A loop threonine, engaged through both its backbone and its side chain, was the most distinctive residue of the site on the target, a DUF7344 domain-containing protein from Natronococcus. Beside it lay a short stretch of β-sheet and a proline-rich loop. The structures and binding effects described here all came from a predictive model, and none from the laboratory.

The target sequence was: MSRRDVTESSPRTVWRLLADPHRRYLLERLHPGEPVTLSSLAAEIAARDRGEPVEAVDPPRRRRVEIALAHNHLPRLADWGVVAYDPSTNQVVLTADRETRRLLEASLRWIC

The starting nanobody, numbered sequentially along its chain, was: QVQLQESGGGLVQAGGSLRLSCAASGRNVVLPTWAWFRQTPGKEREFVAAIRIFTGKTLYADSVKGRLTISRGNAKNTVSLQMNVLKPDDTAVYYCAAAVTNSANEYDYWGQGTQVTVSS

In silico complex, binder last:
Amino acid sequence: MSRRDVTESSPRTVWRLLADPHRRYLLERLHPGEPVTLSSLAAEIAARDRGEPVEAVDPPRRRRVEIALAHNHLPRLADWGVVAYDPSTNQVVLTADRETRRLLEASLRWIC
Amino acid sequence: QVQLQESGGGLVQAGGSLRLSCAASGRNVVLPTWAWFRQTPGKEREFVAAIRIFTGKTLYADSVKGRLTISRGNAKNTVSLQMNVLKPDDTAVYYCAAAVTNSANEYDYWGQGTQVTVSS
């Protein structure tokens, strides 16, 4: 069990978790059991930020997004048991159970 | 396309020990939660122990606490159940289960089971 549980949290706490567009993208992009590398996610996010293809993303921009994911977004999501990030393999996976995913999806439909 | 296979079951005298293992094979899928269940004929399957791989947190049924230990296995995508001070009422088929999420009660894959028999 994670240190925190989205299903036991106030609506305000869930809204704060979902306030950041990069965290929202991660929740849409990741799927249970299917890992994605940090560098791949960073490239996708950097490309999306400018509306360009992933192939157009230069390494320094991807690196900056990687740092933000590794030190800010992924630790926040992992603290809530929503994702797991393994620095040794550089892989990220959605770990949120069905109840948690339903709550997050419902909250996302309200925001969006 | 993911298969769980238990091993290490068998016949043991009361007070003895066994070590069960479970390995996942097939498609490479990340499995954050693993558990052991057991079942005797005519009864419902009973939770034994669970582990969350990324945190190492464990949960045990009261009936086995202190005698059985779930841990990550030595090989990738494996878990084990160390069973000490076994009693005749520990006799059961032991099942490995795993989930693609942090769920403690919804498991996506189940093994075929391994028999443990504890004689008096």

That threonine was T95. Binder N102, in CDR3, made two hydrogen bonds with it and another with the backbone of target G81. Binder V29, V30, V100 and T101 gathered around the target's P32–P35 loop, while F54 in CDR2 rested on target A84. Each trial changed the best binder so far, called the parent.

Trial 1 combined K57Y and V100H, and the variant was predicted to bind far more weakly. In the parent, CDR2 residue K57 only grazed target M1, whereas V100 lay against target P32 and G33. A bulkier, polar histidine may have fitted that loop poorly, but no reliable complex emerged, and the tyrosine could not be cleared of blame.

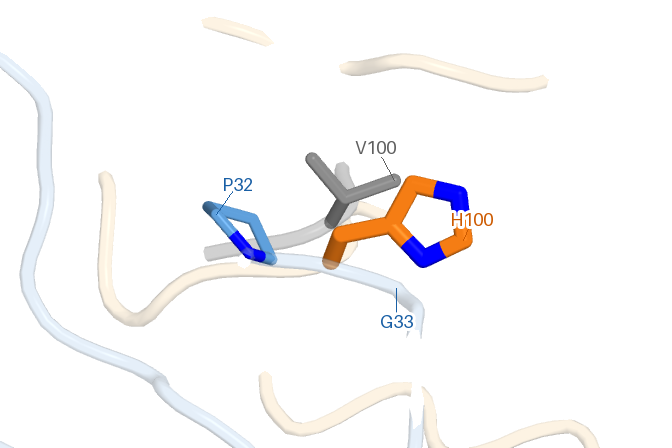
V100H beside target P32 and G33, with the old side chain gray, the new one orange and target residues blue. The close-ups each come from a single predicted structure, whose polar contacts are dashed; a bond that most other predictions lack is treated as absent in the text.

Trial 2 made K57R alone, leaving predicted binding about the same. Arginine kept the positive charge, lay against target M1 and hydrogen-bonded to its backbone. Chain ends are often mobile, which may explain why these contacts earned nothing.

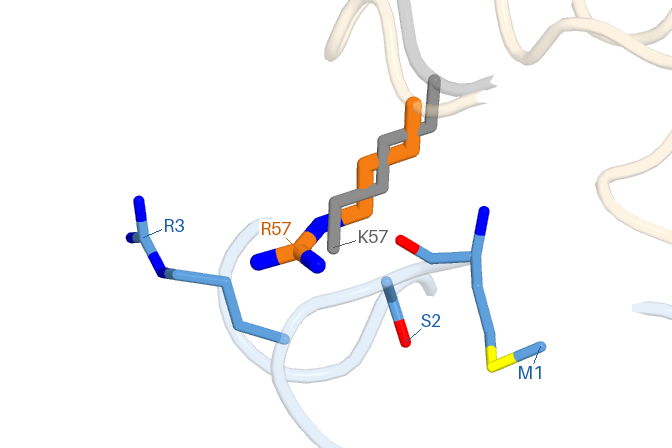
K57R near target M1, S2 and R3.

With R52K and V100Q, trial 3 was predicted to bind more weakly. R52, in CDR2, had scarcely reached target M1, so the likelier cause was a polar amide replacing the valine against target P32 and G33. The variant had no dependable pose in which to check this.

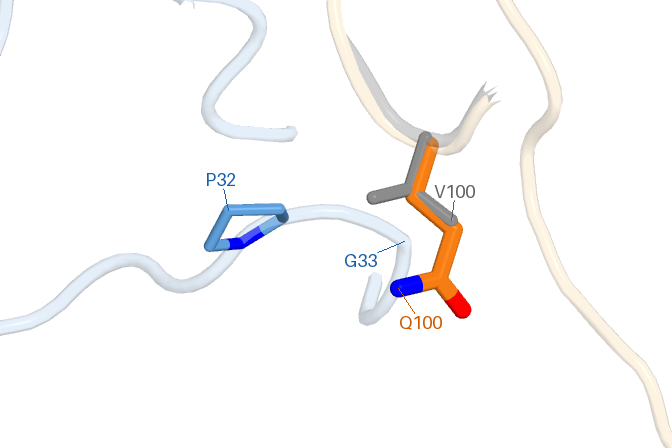
V100Q beside target P32 and G33.

Trial 4 paired P32D with E106Q, and much weaker binding was predicted. The binder's P32, in CDR1, had leaned on target T95, and E106 in CDR3 had formed a salt bridge with target R98. The changes put a charge at a nonpolar contact and removed one from an ion pair. The complex could not be modelled with confidence, and their effects remained inseparable.

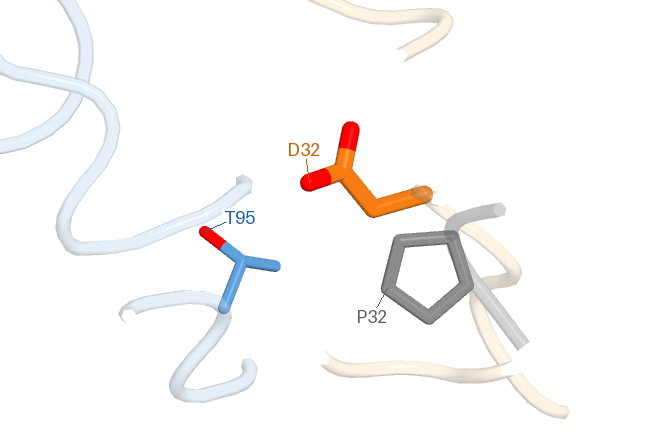
Binder P32D beside target T95.

In trial 5, P32L and F54P gave a variant predicted to bind far more weakly. Leucine kept binder position 32 nonpolar but gave up proline's backbone constraint, while the new proline removed the aromatic ring from target A84. Either could have unsettled a binding loop, and no convincing pose was found.

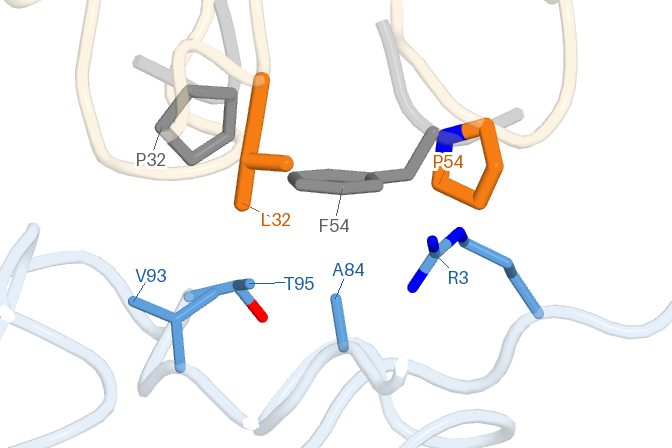
Binder P32L and F54P among target R3, A84, V93 and T95.

Trial 6 introduced V30M, which was predicted to bind more tightly. In CDR1, valine had touched target G33, P35 and V93 and shared a backbone hydrogen bond with G33. Methionine let go of G33, kept P35 and V93, and reached A84 and Q91 on the target's strands. Binder N28 also gained a hydrogen bond to Q91. The longer, flexible side chain apparently covered sheet surface beyond valine's reach, and this variant became the parent.

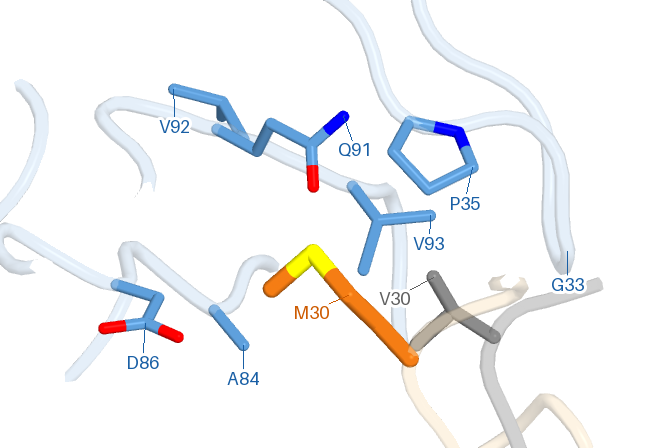
V30M among target G33, P35, A84, D86, Q91, V92 and V93.

Trial 7 tried K57R on the new parent, with essentially no change in predicted binding. Arginine settled against target M1, where lysine had brushed M1 and S2. A closer touch on the target's N-terminus again seemed to matter little, and lysine stayed.

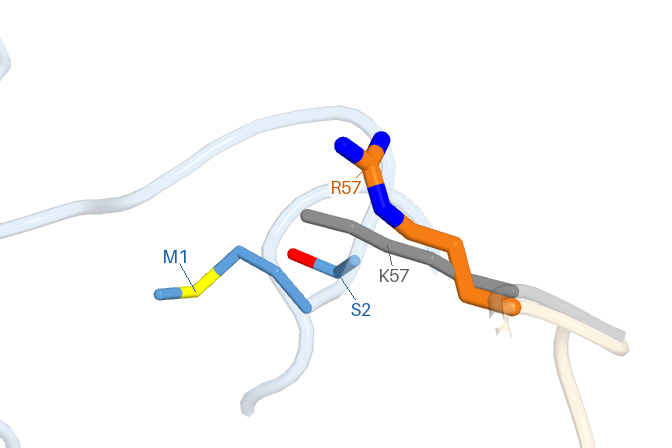
K57R near target M1 and S2.

The N28D and P32F variant of trial 8 was predicted to bind much more weakly. Aspartate lacked the amide donor that binder N28 may have offered target Q91, and phenylalanine put a large ring where the compact proline had met target T95. Without a trustworthy pose, crowding remained only a possible explanation.

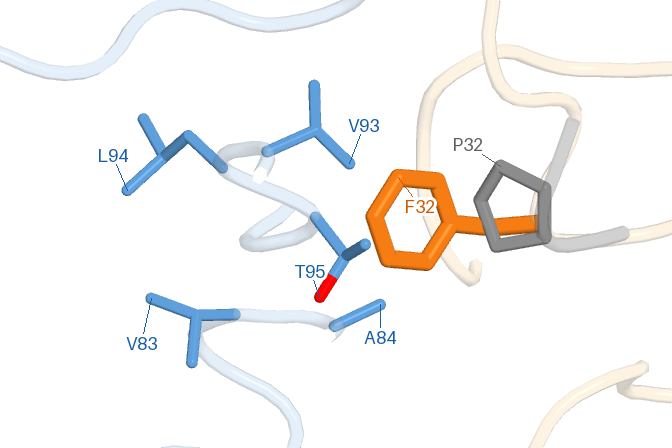
Binder P32F laid onto the parent's pose, near target V83, A84, V93, L94 and T95.

Trial 9 brought together T55I and T101S, and predicted binding hardly moved. In CDR2, isoleucine reached target S2, where threonine had had no lasting contact. Serine, a methyl group smaller than T101, kept target D97 but lost target P32 and A96. The gain and loss may have cancelled, or both may have been minor. Neither change was kept.

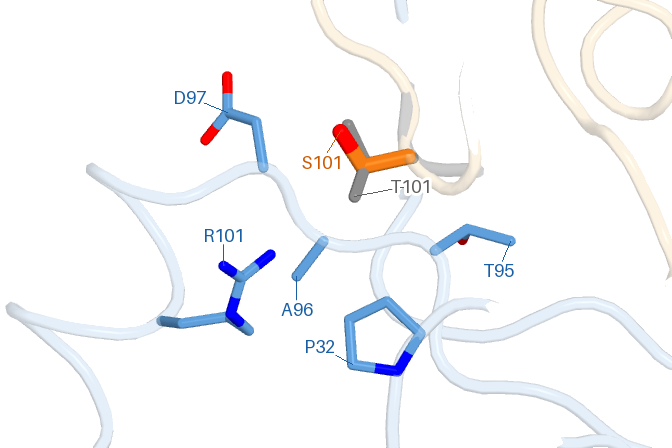
T101S among target P32, T95, A96, D97 and R101.

For F54Y with T55M, in trial 10, the prediction was tighter binding. Tyrosine preserved the ring on target A84, methionine reached target G81, and binder T101 picked up a contact with T95. Glycine leaves its backbone exposed, which could suit a long, pliable neighbor. Neither change was tested alone, and both passed into the new parent.

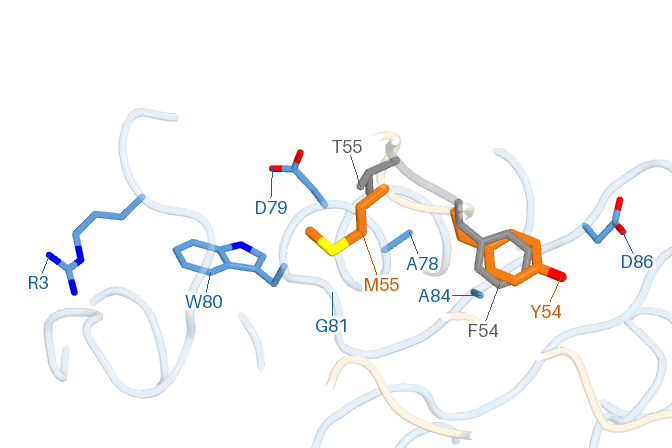
T55M and F54Y near target R3, A78, D79, W80, G81, A84 and D86.

Trial 11 combined N28D with the reversion M30V and was predicted to bind far more weakly. Aspartate merely skimmed target Q91, to which asparagine had hydrogen-bonded. Valine held target P35 and V93 but lost A84, Q91 and V92. Two other parent contacts also disappeared: binder R27's hydrogen bond to the target G33 backbone, and binder T101's contact with T95. The result agreed with trial 6 on the value of methionine, although the aspartate may have contributed.

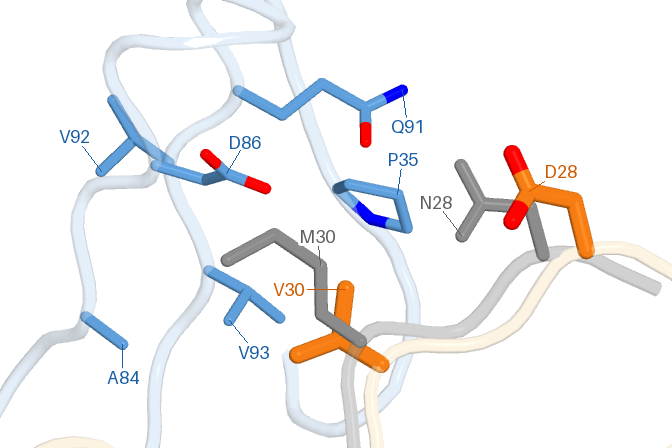
M30V and N28D near target P35, A84, D86, Q91, V92 and V93.

Y54L, the sole change in trial 12, sufficed for a prediction of much weaker binding. Tyrosine had lain on target A84, and with leucine no credible complex formed. Since phenylalanine had also served here, the small alanine on its strand seemed to call for a broad, flat ring, which a branched aliphatic group could not supply.

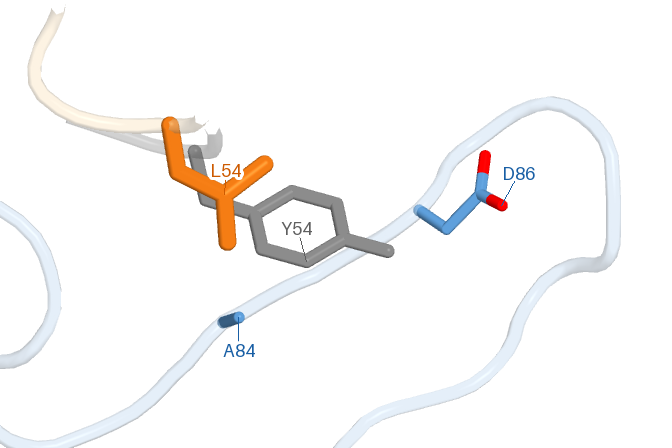
Y54L beside target A84 and D86.

Trial 13 made R27N and N102R, and the pair was predicted to bind far more weakly. Asparagine was perhaps too short to reach the target G33 backbone as R27 had. Arginine, in turn, was probably too long for the niche where N102 linked target G81 and T95. The variant's placement was too uncertain to say which mattered more.

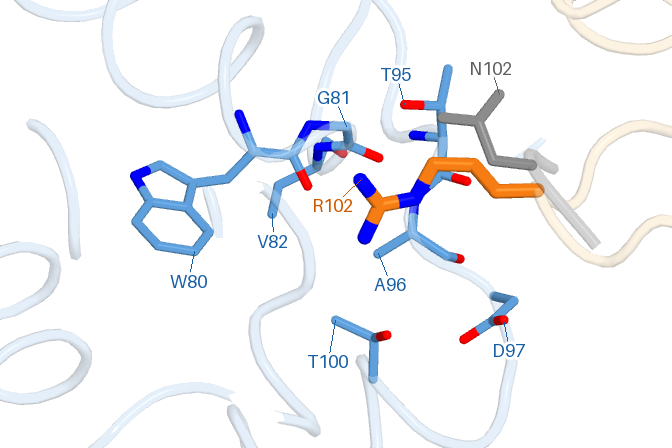
N102R laid onto the parent's pose, near target W80, G81, V82, T95, A96, D97 and T100.

Much weaker binding was predicted for trial 14, which carried R27G and Y54K. Glycine removed the side chain from a residue that had bonded to target G33, and lysine replaced the ring on target A84 with a flexible, charged chain. No reliable pose resulted. Given trial 12, losing the ring might have been enough by itself.

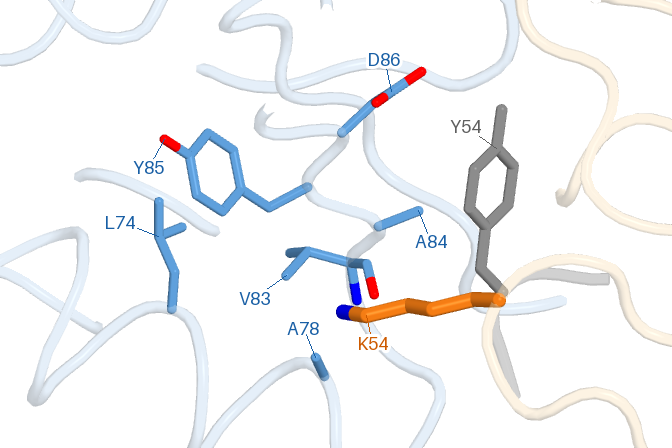
Y54K laid onto the parent's pose, near target L74, A78, V83, A84, Y85 and D86.

In trial 15, R52V and A104V yielded a design predicted to bind more tightly. Neither position, in CDR2 and CDR3 respectively, touched the target consistently before or after. Binder N102 added close packing against T95, while T101 lost its own. These contacts did not explain the gain, though the β-branched valines may have steadied the loops. Both were carried forward.

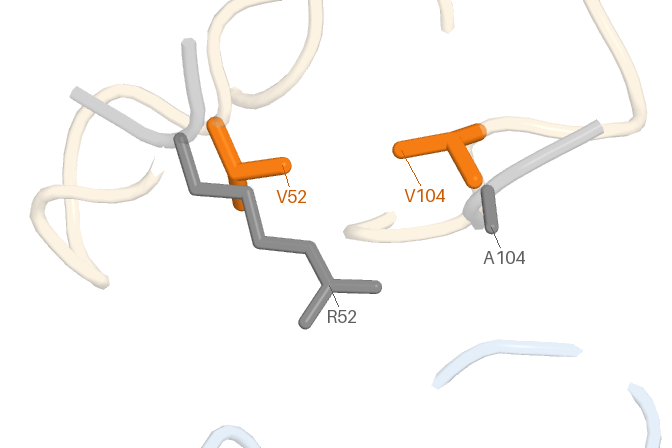
R52V and A104V, with no target residue close enough to be drawn.

Trial 16 tested V100L, which was predicted to bind about as tightly as the parent. Leucine covered target P32 and G33 just as valine had, and binder T101 regained T95. The loop evidently accepted either aliphatic side chain without rewarding the larger, so valine remained.

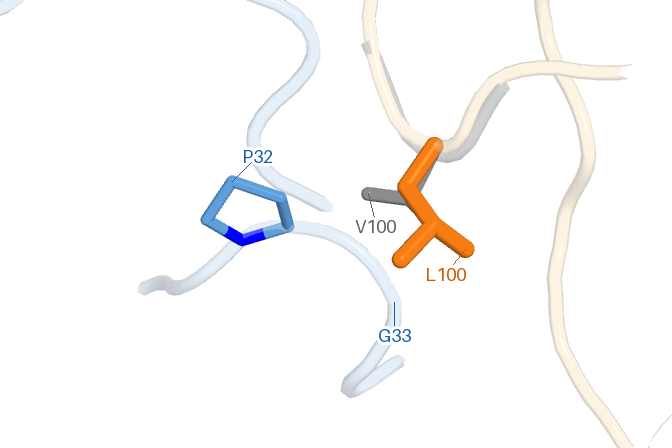
V100L beside target P32 and G33.

E106D, in trial 17, made no appreciable difference to predicted binding. Aspartate, one methylene shorter, lost the salt bridge to target R98 and found no other steady partner. The ion pair thus appeared dispensable, as solvent-exposed ones often are, which made P32D the likelier cause of the outcome in trial 4. Glutamate was retained.

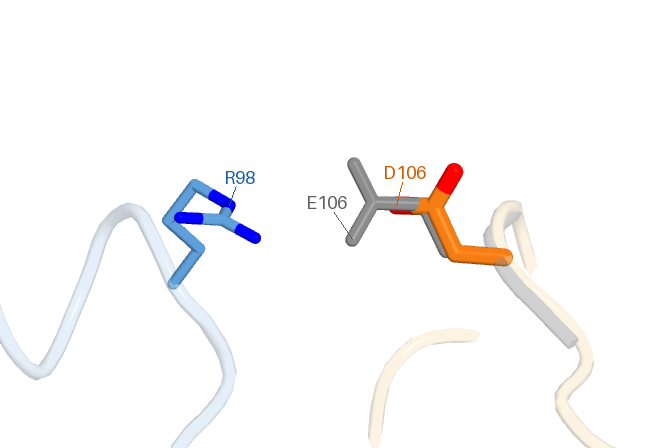
E106D near target R98.

The best design was that of trial 15, carrying V30M, R52V, F54Y, T55M and A104V. It had a confidently modelled interface and was predicted to bind far more tightly than the starting nanobody.

Its sequence was: QVQLQESGGGLVQAGGSLRLSCAASGRNVMLPTWAWFRQTPGKEREFVAAIVIYMGKTLYADSVKGRLTISRGNAKNTVSLQMNVLKPDDTAVYYCAAAVTNSVNEYDYWGQGTQVTVSS

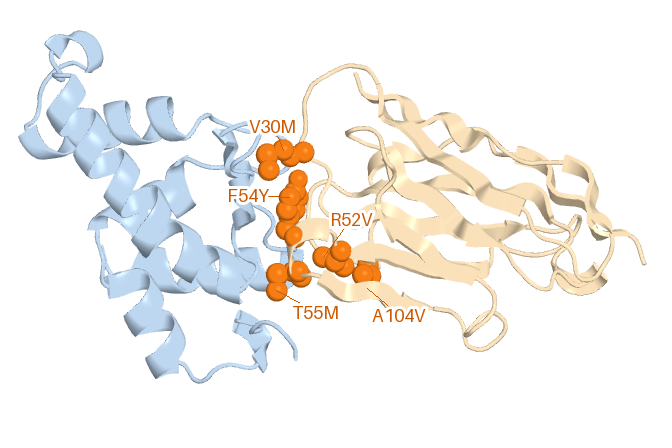
The whole final complex, with the target pale blue, the binder pale orange and side chains differing from the start as orange spheres.

For this target, the predictions favored a long, flexible hydrophobic side chain at binder position 30, spanning target P35, A84, Q91 and V93, and an aromatic ring at binder position 54 over A84. They accepted valine or leucine at binder position 100 against the target's P32 and G33. Methionine at 55 and the valines at 52 and 104 were favored only as parts of paired changes. Around these binder positions, the best design kept N102 bonded to target G81 and T95, its own P32 against T95, and R27 and N28 bonded to target G33 and Q91.

Extra contact with the target's N-terminal methionine and the salt bridge to R98 counted for little. The clearest things to avoid were losing the ring at binder position 54 and shortening methionine 30 to valine. Polar residues at 100 and replacements of the binder's R27, N28, P32 or N102 were also disfavored in the predictions, though always in combination with another change.